Student: An arginine stands out in this site, in a loop leading into a strand of the target, a bacterial DJ-1/PfpI domain-containing protein.

The target reads: MNVKLSDGTYLVDGKNVSTFTNEEEAAVGLTDVVPFLPQTALEEHGAKHSGVANLQAHVVVDGRLVTGQNPASAAGVAEAIVEVLGA

The starting minibinder, 90 residues long, reads: GPGPEYFARFIFPVKGQKFDTNDPPVVFILQLEVKDKNGNPVVVTNLFVFEGNSVTVDSVRMPSREIADEVRKEAERFINEILRKLREEQ

Predicted structure:
Amino acid sequence: MNVKLSDGTYLVDGKNVSTFTNEEEAAVGLTDVVPFLPQTALEEHGAKHSGVANLQAHVVVDGRLVTGQNPASAAGVAEAIVEVLGA
Amino acid sequence: GPGPEYFARFIFPVKGQKFDTNDPPVVFILQLEVKDKNGNPVVVTNLFVFEGNSVTVDSVRMPSREIADEVRKEAERFINEILRKLREEQ
Repeated sequence: MNVKLSDGTYLVDGKNVSTFTNEEEAAVGLTDVVPFLPQTALEEHGAKHSGVANLQAHVVVDGRLVTGQNPASAAGVAEAIVEVLGA
Repeated sequence: GPGPEYFARFIFPVKGQKFDTNDPPVVFILQLEVKDKNGNPVVVTNLFVFEGNSVTVDSVRMPSREIADEVRKEAERFINEILRKLREEQ
């Protein structure tokens, strides 16, 4: 999330990503408990976030960066990362 | 307001694989669900970096250090699943 490339830009800047959405955080009652909201944090670093319905699998691949919206996305992330690593 | 944010870094050496060291490396972000000591679900954001002979996992937004061991176990399980799939495709 705060990872920077060698040129000082954020790794996620300009990238298509998905992470636990602000709506999902609210639905599980954690909005006021957690220190930051992942969607907002990524968007503040320049990421282009997309999401689907709460707790439904959603995987986004952008080059060498693979992101999953939620724990249900884990299998899809695993398959995507294997393709990236094997290319 | 929110409580303190805990961070953990786990490093998993990987035998028989060498990941490239390009800039950027291969990276993924995954939400992992673990249970706290009371059995309540906690979703932790994890950054996995595949580089060289290891996978580095940065786990952020942990509500306490007490769940770090469970996060480590889930991260390791996920890495092992990826390695298993990668070996099957070779």

How do they meet?

Tutor: That arginine is target R64, and it forms a salt bridge with binder D20. The binder's second strand pairs with the backbone of target R64, V66 and G68, while its helix lies against the target helix spanning A74 to L85. All the structures and outcomes we discuss are computed rather than measured, so real binding may differ.

Student: Is any binding penalty predicted from changing the binder with V27E/R61W/F78E?

Tutor: Yes, a penalty, so the start remains the incumbent, our best design so far. Binder F78 covers target A74, V77 and A78, whereas glutamate only grazes A74. Binder E27 keeps the strand pairing but loses target L65, and W61 gives up the salt bridge to target E25. Placing charges against nonpolar surfaces is a likely cost, though no change is tested alone.

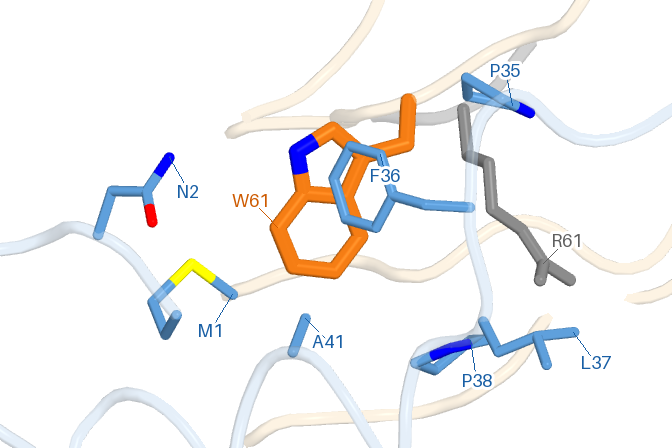
R61W near target M1, F36 and A41, with the old side chain gray, the new one orange and target residues blue. Dashes in these pictures mark polar contacts in a single prediction; the text counts only contacts that most of the models share.

Student: Would N22K/P24E tighten or loosen the modelled grip on the target?

Tutor: Neither, likely. In this binder loop, K22 has no lasting contact, and E24 rests against target R64 without the earlier backbone hydrogen bond. Binder D20 also loses its salt bridge, which suggests these polar links to the arginine are dispensable.

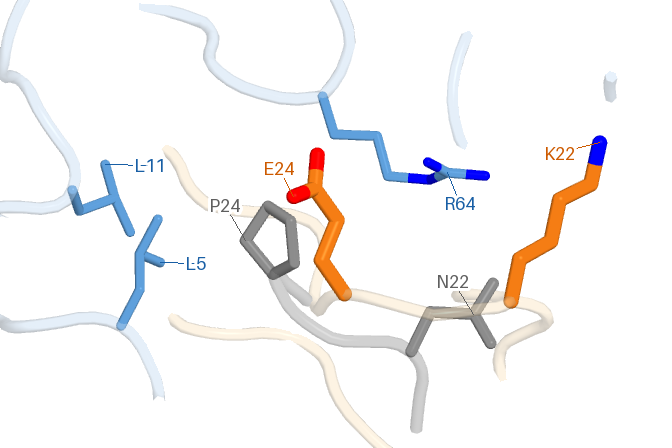
P24E and N22K with target L5, L11 and R64.

Student: Categorise P24D/V27T/Q31N: predicted to be affinity-enhancing, affinity-reducing or affinity-neutral.

Tutor: Affinity-neutral, by prediction. Binder D24 retains the backbone bond to target R64, and T27 retains the strand pairing. The shorter N31 still hydrogen-bonds to target T19 and touches F20, although it no longer reaches N70 or P71.

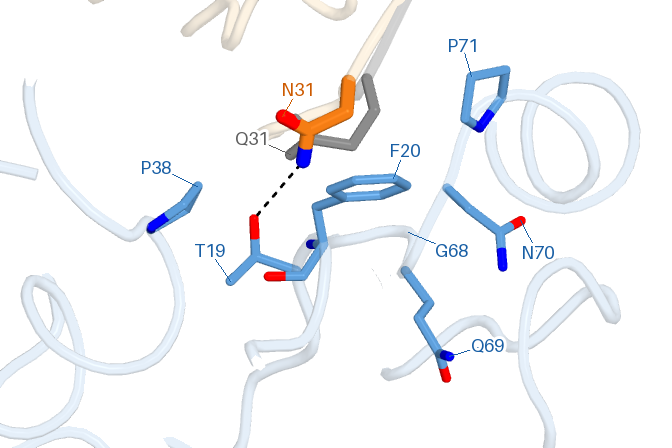
Q31N among target T19, F20, N70 and P71.

Student: Any expected binding penalty from V27T/V60Y?

Tutor: None; it's a predicted bonus, and both changes enter the incumbent. On the binder's fourth strand, V60 hardly reaches target F36, while tyrosine lies against target M1 and hydrogen-bonds to its backbone. Binder T27, branched like valine, keeps target L11 and L65. The longer reach at position 60 is a plausible explanation, but this trial does not separate the changes.

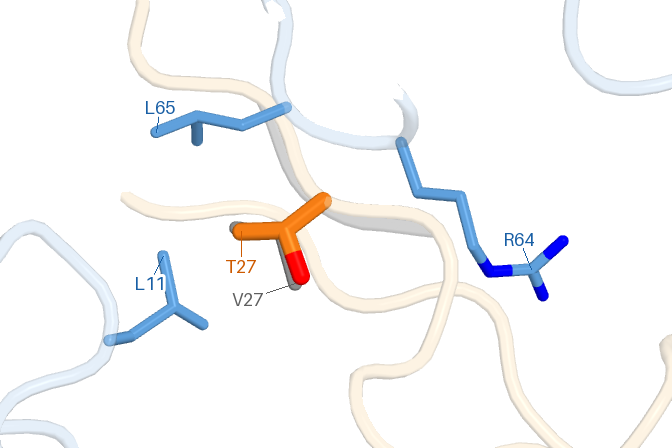
V27T beside target L11, R64 and L65.

Student: Would F28A tighten or loosen the predicted grip?

Tutor: Tighten it, in the model, so A28 is carried forward. The phenylalanine on the binder's second strand touches target V66, V77 and I81; alanine keeps only I81. Meanwhile binder I29 gains target L65, V43 gains target F20, and F50 gains target I81. Perhaps the ring is too bulky here, and removing it lets its neighbours settle against the target.

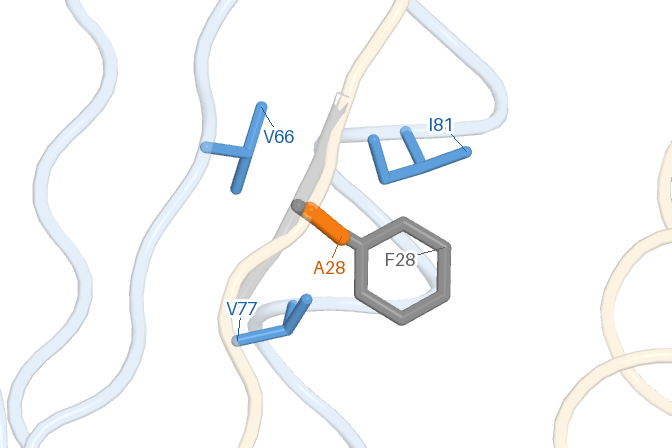
F28A facing target V66, V77 and I81.

Student: Which category of predicted affinity fits L32G?

Tutor: Affinity-neutral, as computed. Binder position 32 only brushes target P71 with either residue, so removing the side chain takes little from the interface.

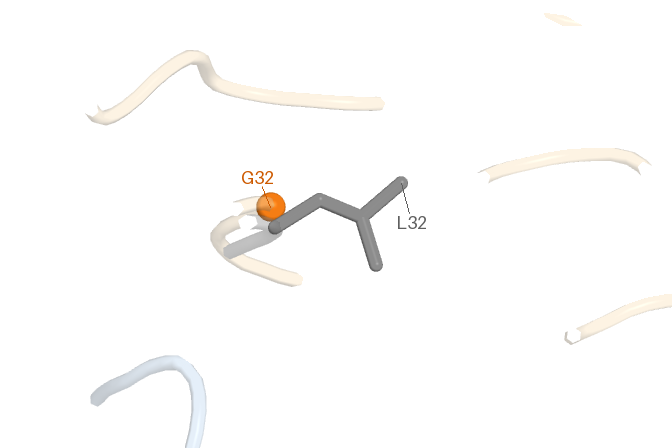
L32G, with no target residue near enough to be drawn.

Student: Does P2S/I82T carry a modelled binding penalty?

Tutor: None is predicted, and no bonus either. Binder P2 is marginal, and serine makes no persistent contact. In the binder helix, I82 meets target A78, I81 and V82, while the smaller threonine keeps only I81. Binder F78 picks up target A74 and I81, which may compensate.

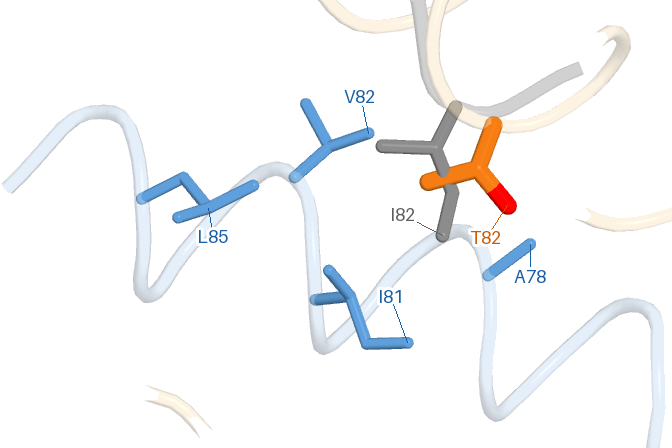
I82T opposite target A78, I81, V82 and L85.

Student: Should we expect a tighter or looser hold from L32F/T45S?

Tutor: Neither, likely. Even a ring at binder position 32 scarcely reaches target P71. On the third strand, serine lacks threonine's methyl group and only skims target M1, apparently at little cost.

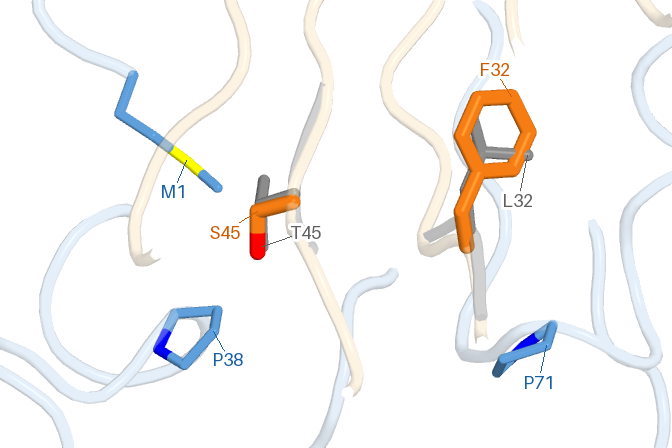
T45S and L32F with target M1, P38 and P71.

Student: How would you categorise the computed effect of V26A/Y60K?

Tutor: Affinity-neutral in the model. Binder A26 keeps target L85 but loses R64 and V84. Binder K60 leaves target M1 and lies against F36. So tyrosine's hydrogen bond seems optional, and another long side chain may serve by finding a different partner.

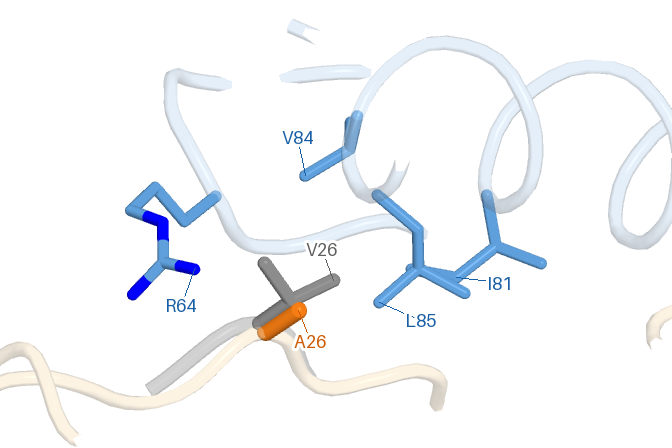
V26A near target R64, I81, V84 and L85.

Student: Any predicted binding penalty from P2W/V43M/R61Y?

Tutor: None, and no expected bonus either. Binder Y61 touches target P35 but lacks arginine's salt bridge to E25 and its hydrogen bond to the F36 backbone. Binder W2 now covers target P35 and F36, possibly offsetting that loss, while M43 keeps valine's partners, target F20 and P71.

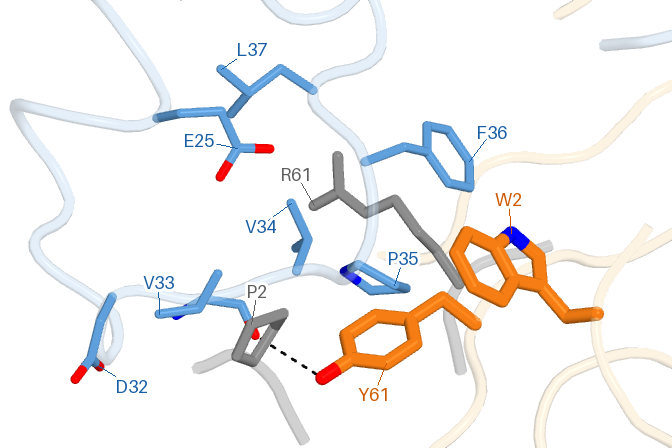
R61Y and P2W around target E25, V34, P35 and F36.

Student: Would G1Y/Q31K/T45W tighten or loosen the computed grip?

Tutor: Loosen it greatly, by prediction, so the incumbent stays. Binder Y1 remains peripheral, K31 trades target N70 for a salt bridge with E25, and W45 extends beyond target M1 to P38 and L42. Yet binder V43 loses target F20, and L47 loses target V3. The larger side chains may push the third strand out of place, although the blame cannot be assigned to one change. New contacts need not mean a better fit.

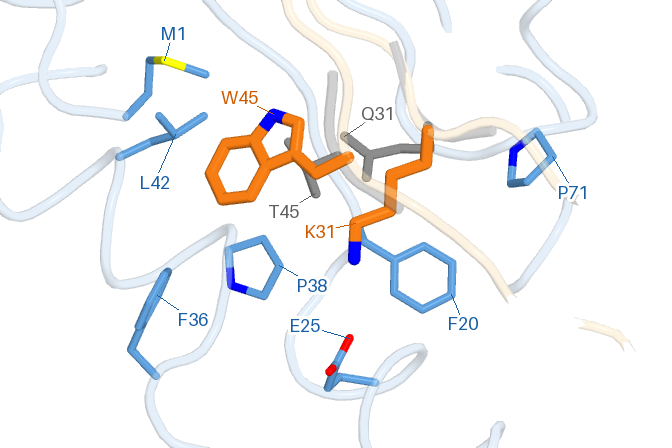
Q31K and T45W among target M1, F20, E25, P38 and L42.

Student: Is D23E/F50M/L86N modelled as affinity-enhancing, affinity-reducing or affinity-neutral?

Tutor: It is modelled as affinity-neutral. Binder E23 exchanges a hydrogen bond to target S6 for contact with R64. Binder M50 keeps target I81 but drops L85, and N86 largely withdraws from target V82 and L85. The contacts don't explain why those nonpolar losses cost so little.

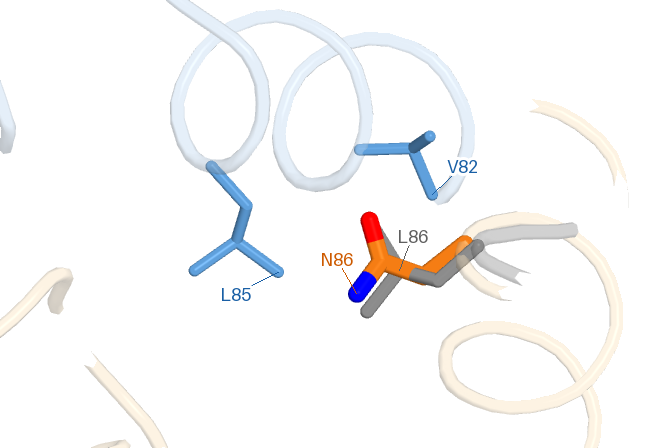
L86N beside target V82 and L85.

Student: Is a binding penalty expected from V26L/T27V/E89R?

Tutor: None; it's a predicted bonus, and this becomes the incumbent. Binder E89 sits near the similarly charged target E83, whereas arginine forms a salt bridge with it and touches V82. Binder L26 trades target R64 for I81 while keeping V84 and L85, and V27 has the same partners as threonine. Better charge matching and a fuller nonpolar fit could both contribute; neither is isolated.

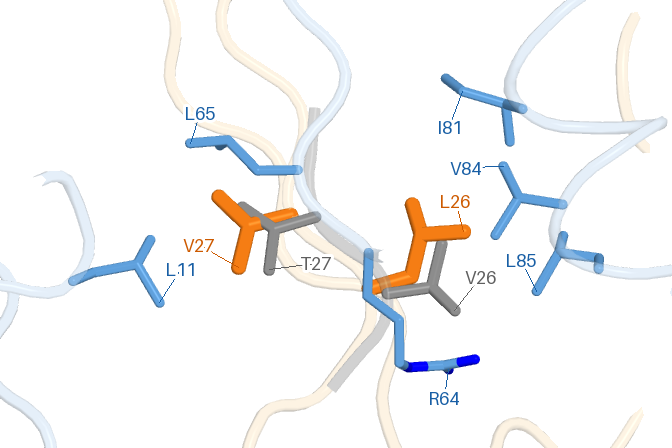
T27V and V26L with target L11, L65, I81, V84 and L85.

Student: Does V43I tighten or loosen the modelled hold?

Tutor: Probably neither. Isoleucine meets target F20 and P71 just as valine does, and as methionine does in the earlier trial. This patch appears to accept several nonpolar shapes without rewarding extra size.

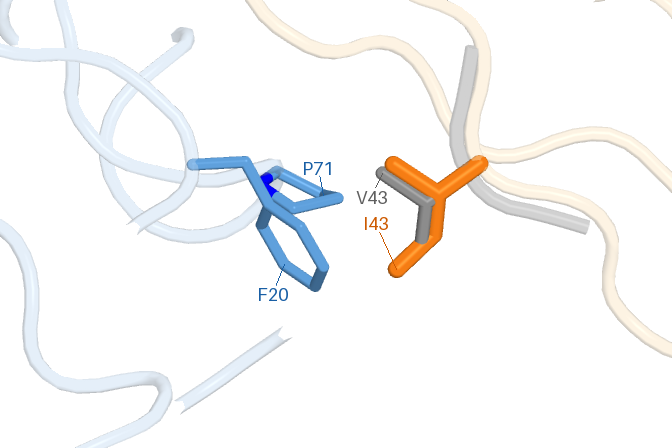
V43I against target F20 and P71.

Student: Categorise the predicted effect of Q31P/A68E.

Tutor: Affinity-neutral is the expectation. Proline cannot supply glutamine's hydrogen bond to target T19, but it keeps F20, N70 and P71 and adds Q69. Binder position 68, in the helix, has no stable contact with the target either way.

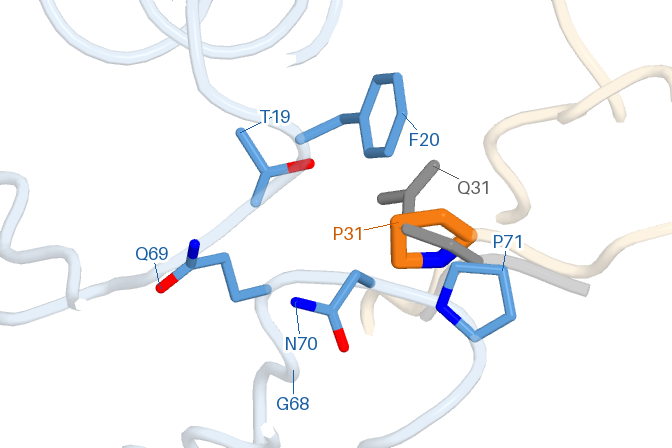
Q31P near target T19, F20, Q69, N70 and P71.

Student: Any computed binding penalty from L47W/L86S?

Tutor: None, and no predicted bonus either. Binder L47 touches target V3, and tryptophan spreads onto M1, V12 and L42 as well. Binder S86 mostly lets go of target V82 and L85. A gain and a loss may cancel, or both may be unimportant.

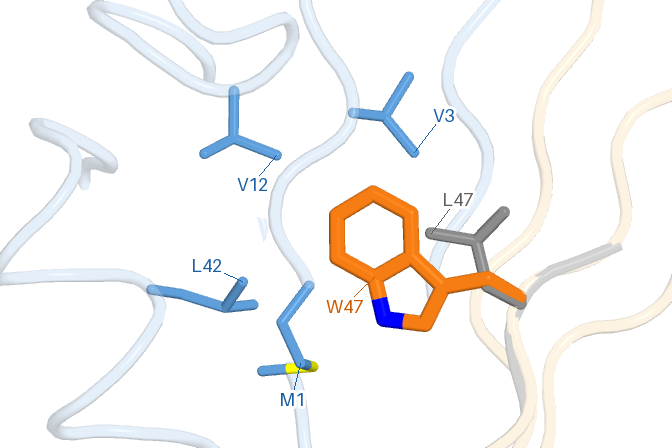
L47W among target M1, V3, V12 and L42.

Student: Would Q31D be expected to tighten or loosen the grip?

Tutor: Neither, likely. Aspartate stays against target N70 and P71 while losing F20 and the hydrogen bond to T19. Together with the proline trial, this suggests that bond contributes little.

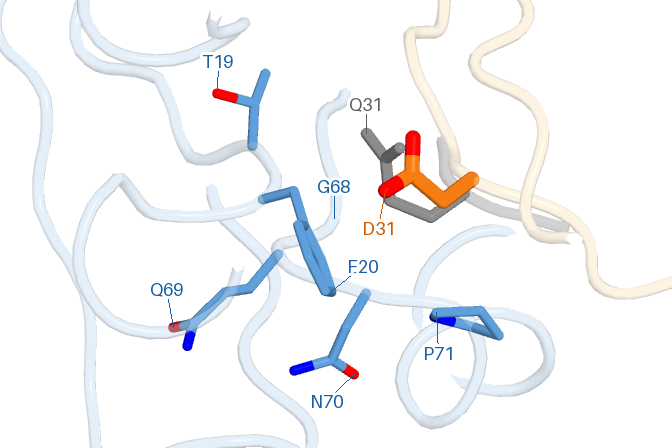
Q31D beside target T19, F20, N70 and P71.

Student: Where does F19Y fall in predicted affinity?

Tutor: It comes out affinity-neutral in the model. Either ring in this binder loop rests on target L85, and the added hydroxyl finds no hydrogen-bond partner on the target.

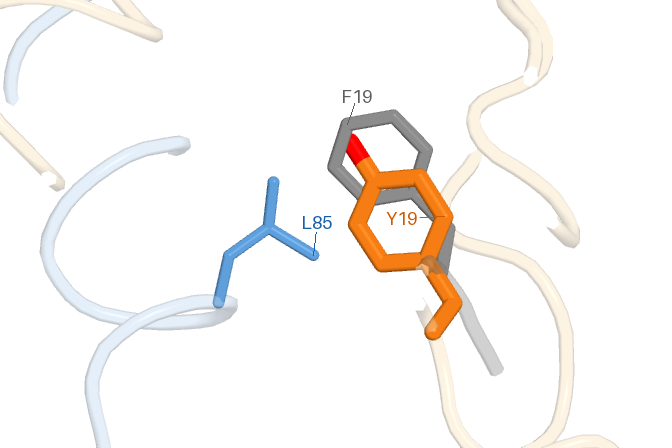
F19Y next to target L85.

Student: Which design ranks best overall?

Tutor: The incumbent carrying V26L/F28A/V60Y/E89R, with position 27 back at valine. It is predicted to bind far better than the start, and its interface is modelled with confidence.

Its sequence is: GPGPEYFARFIFPVKGQKFDTNDPPLVAILQLEVKDKNGNPVVVTNLFVFEGNSVTVDSYRMPSREIADEVRKEAERFINEILRKLRERQ

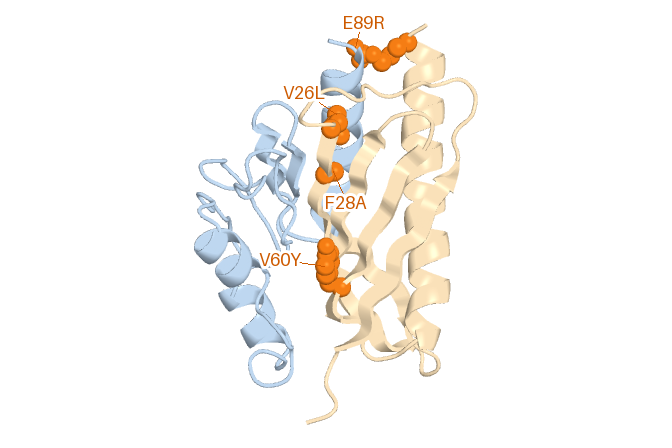
The whole final complex, with the target pale blue, the binder pale orange and side chains that differ from the start as orange spheres.

Student: What does this target want from a binder?

Tutor: The predictions favor a paired strand flanked by well-fitted nonpolar side chains. Binder V27 and I29 supply the backbone bonds to target R64, V66 and G68. Facing the target helix, the best design has leucine at binder position 26 and alanine at 28, where the preference for small over aromatic is the only gain traced to a single change.

In the binder helix, F78 and I82 cover nonpolar surface, while K85 and R89 complement target E79 and E83. Elsewhere, the predictions favor a modest nonpolar residue at binder position 43, against target F20 and P71, and probably a long side chain at 60. Binder R61 pairs with target E25, though that bridge appears replaceable, and position 31 accepts several small or medium residues.

They disfavor glutamates at binder positions 27 and 78 combined with tryptophan at 61, and especially the combination of Y1, K31 and W45. Those warnings come from grouped changes, but they suggest keeping charge off the target's nonpolar patches and avoiding excess bulk where the binder's second and third strands approach target F20 and P38.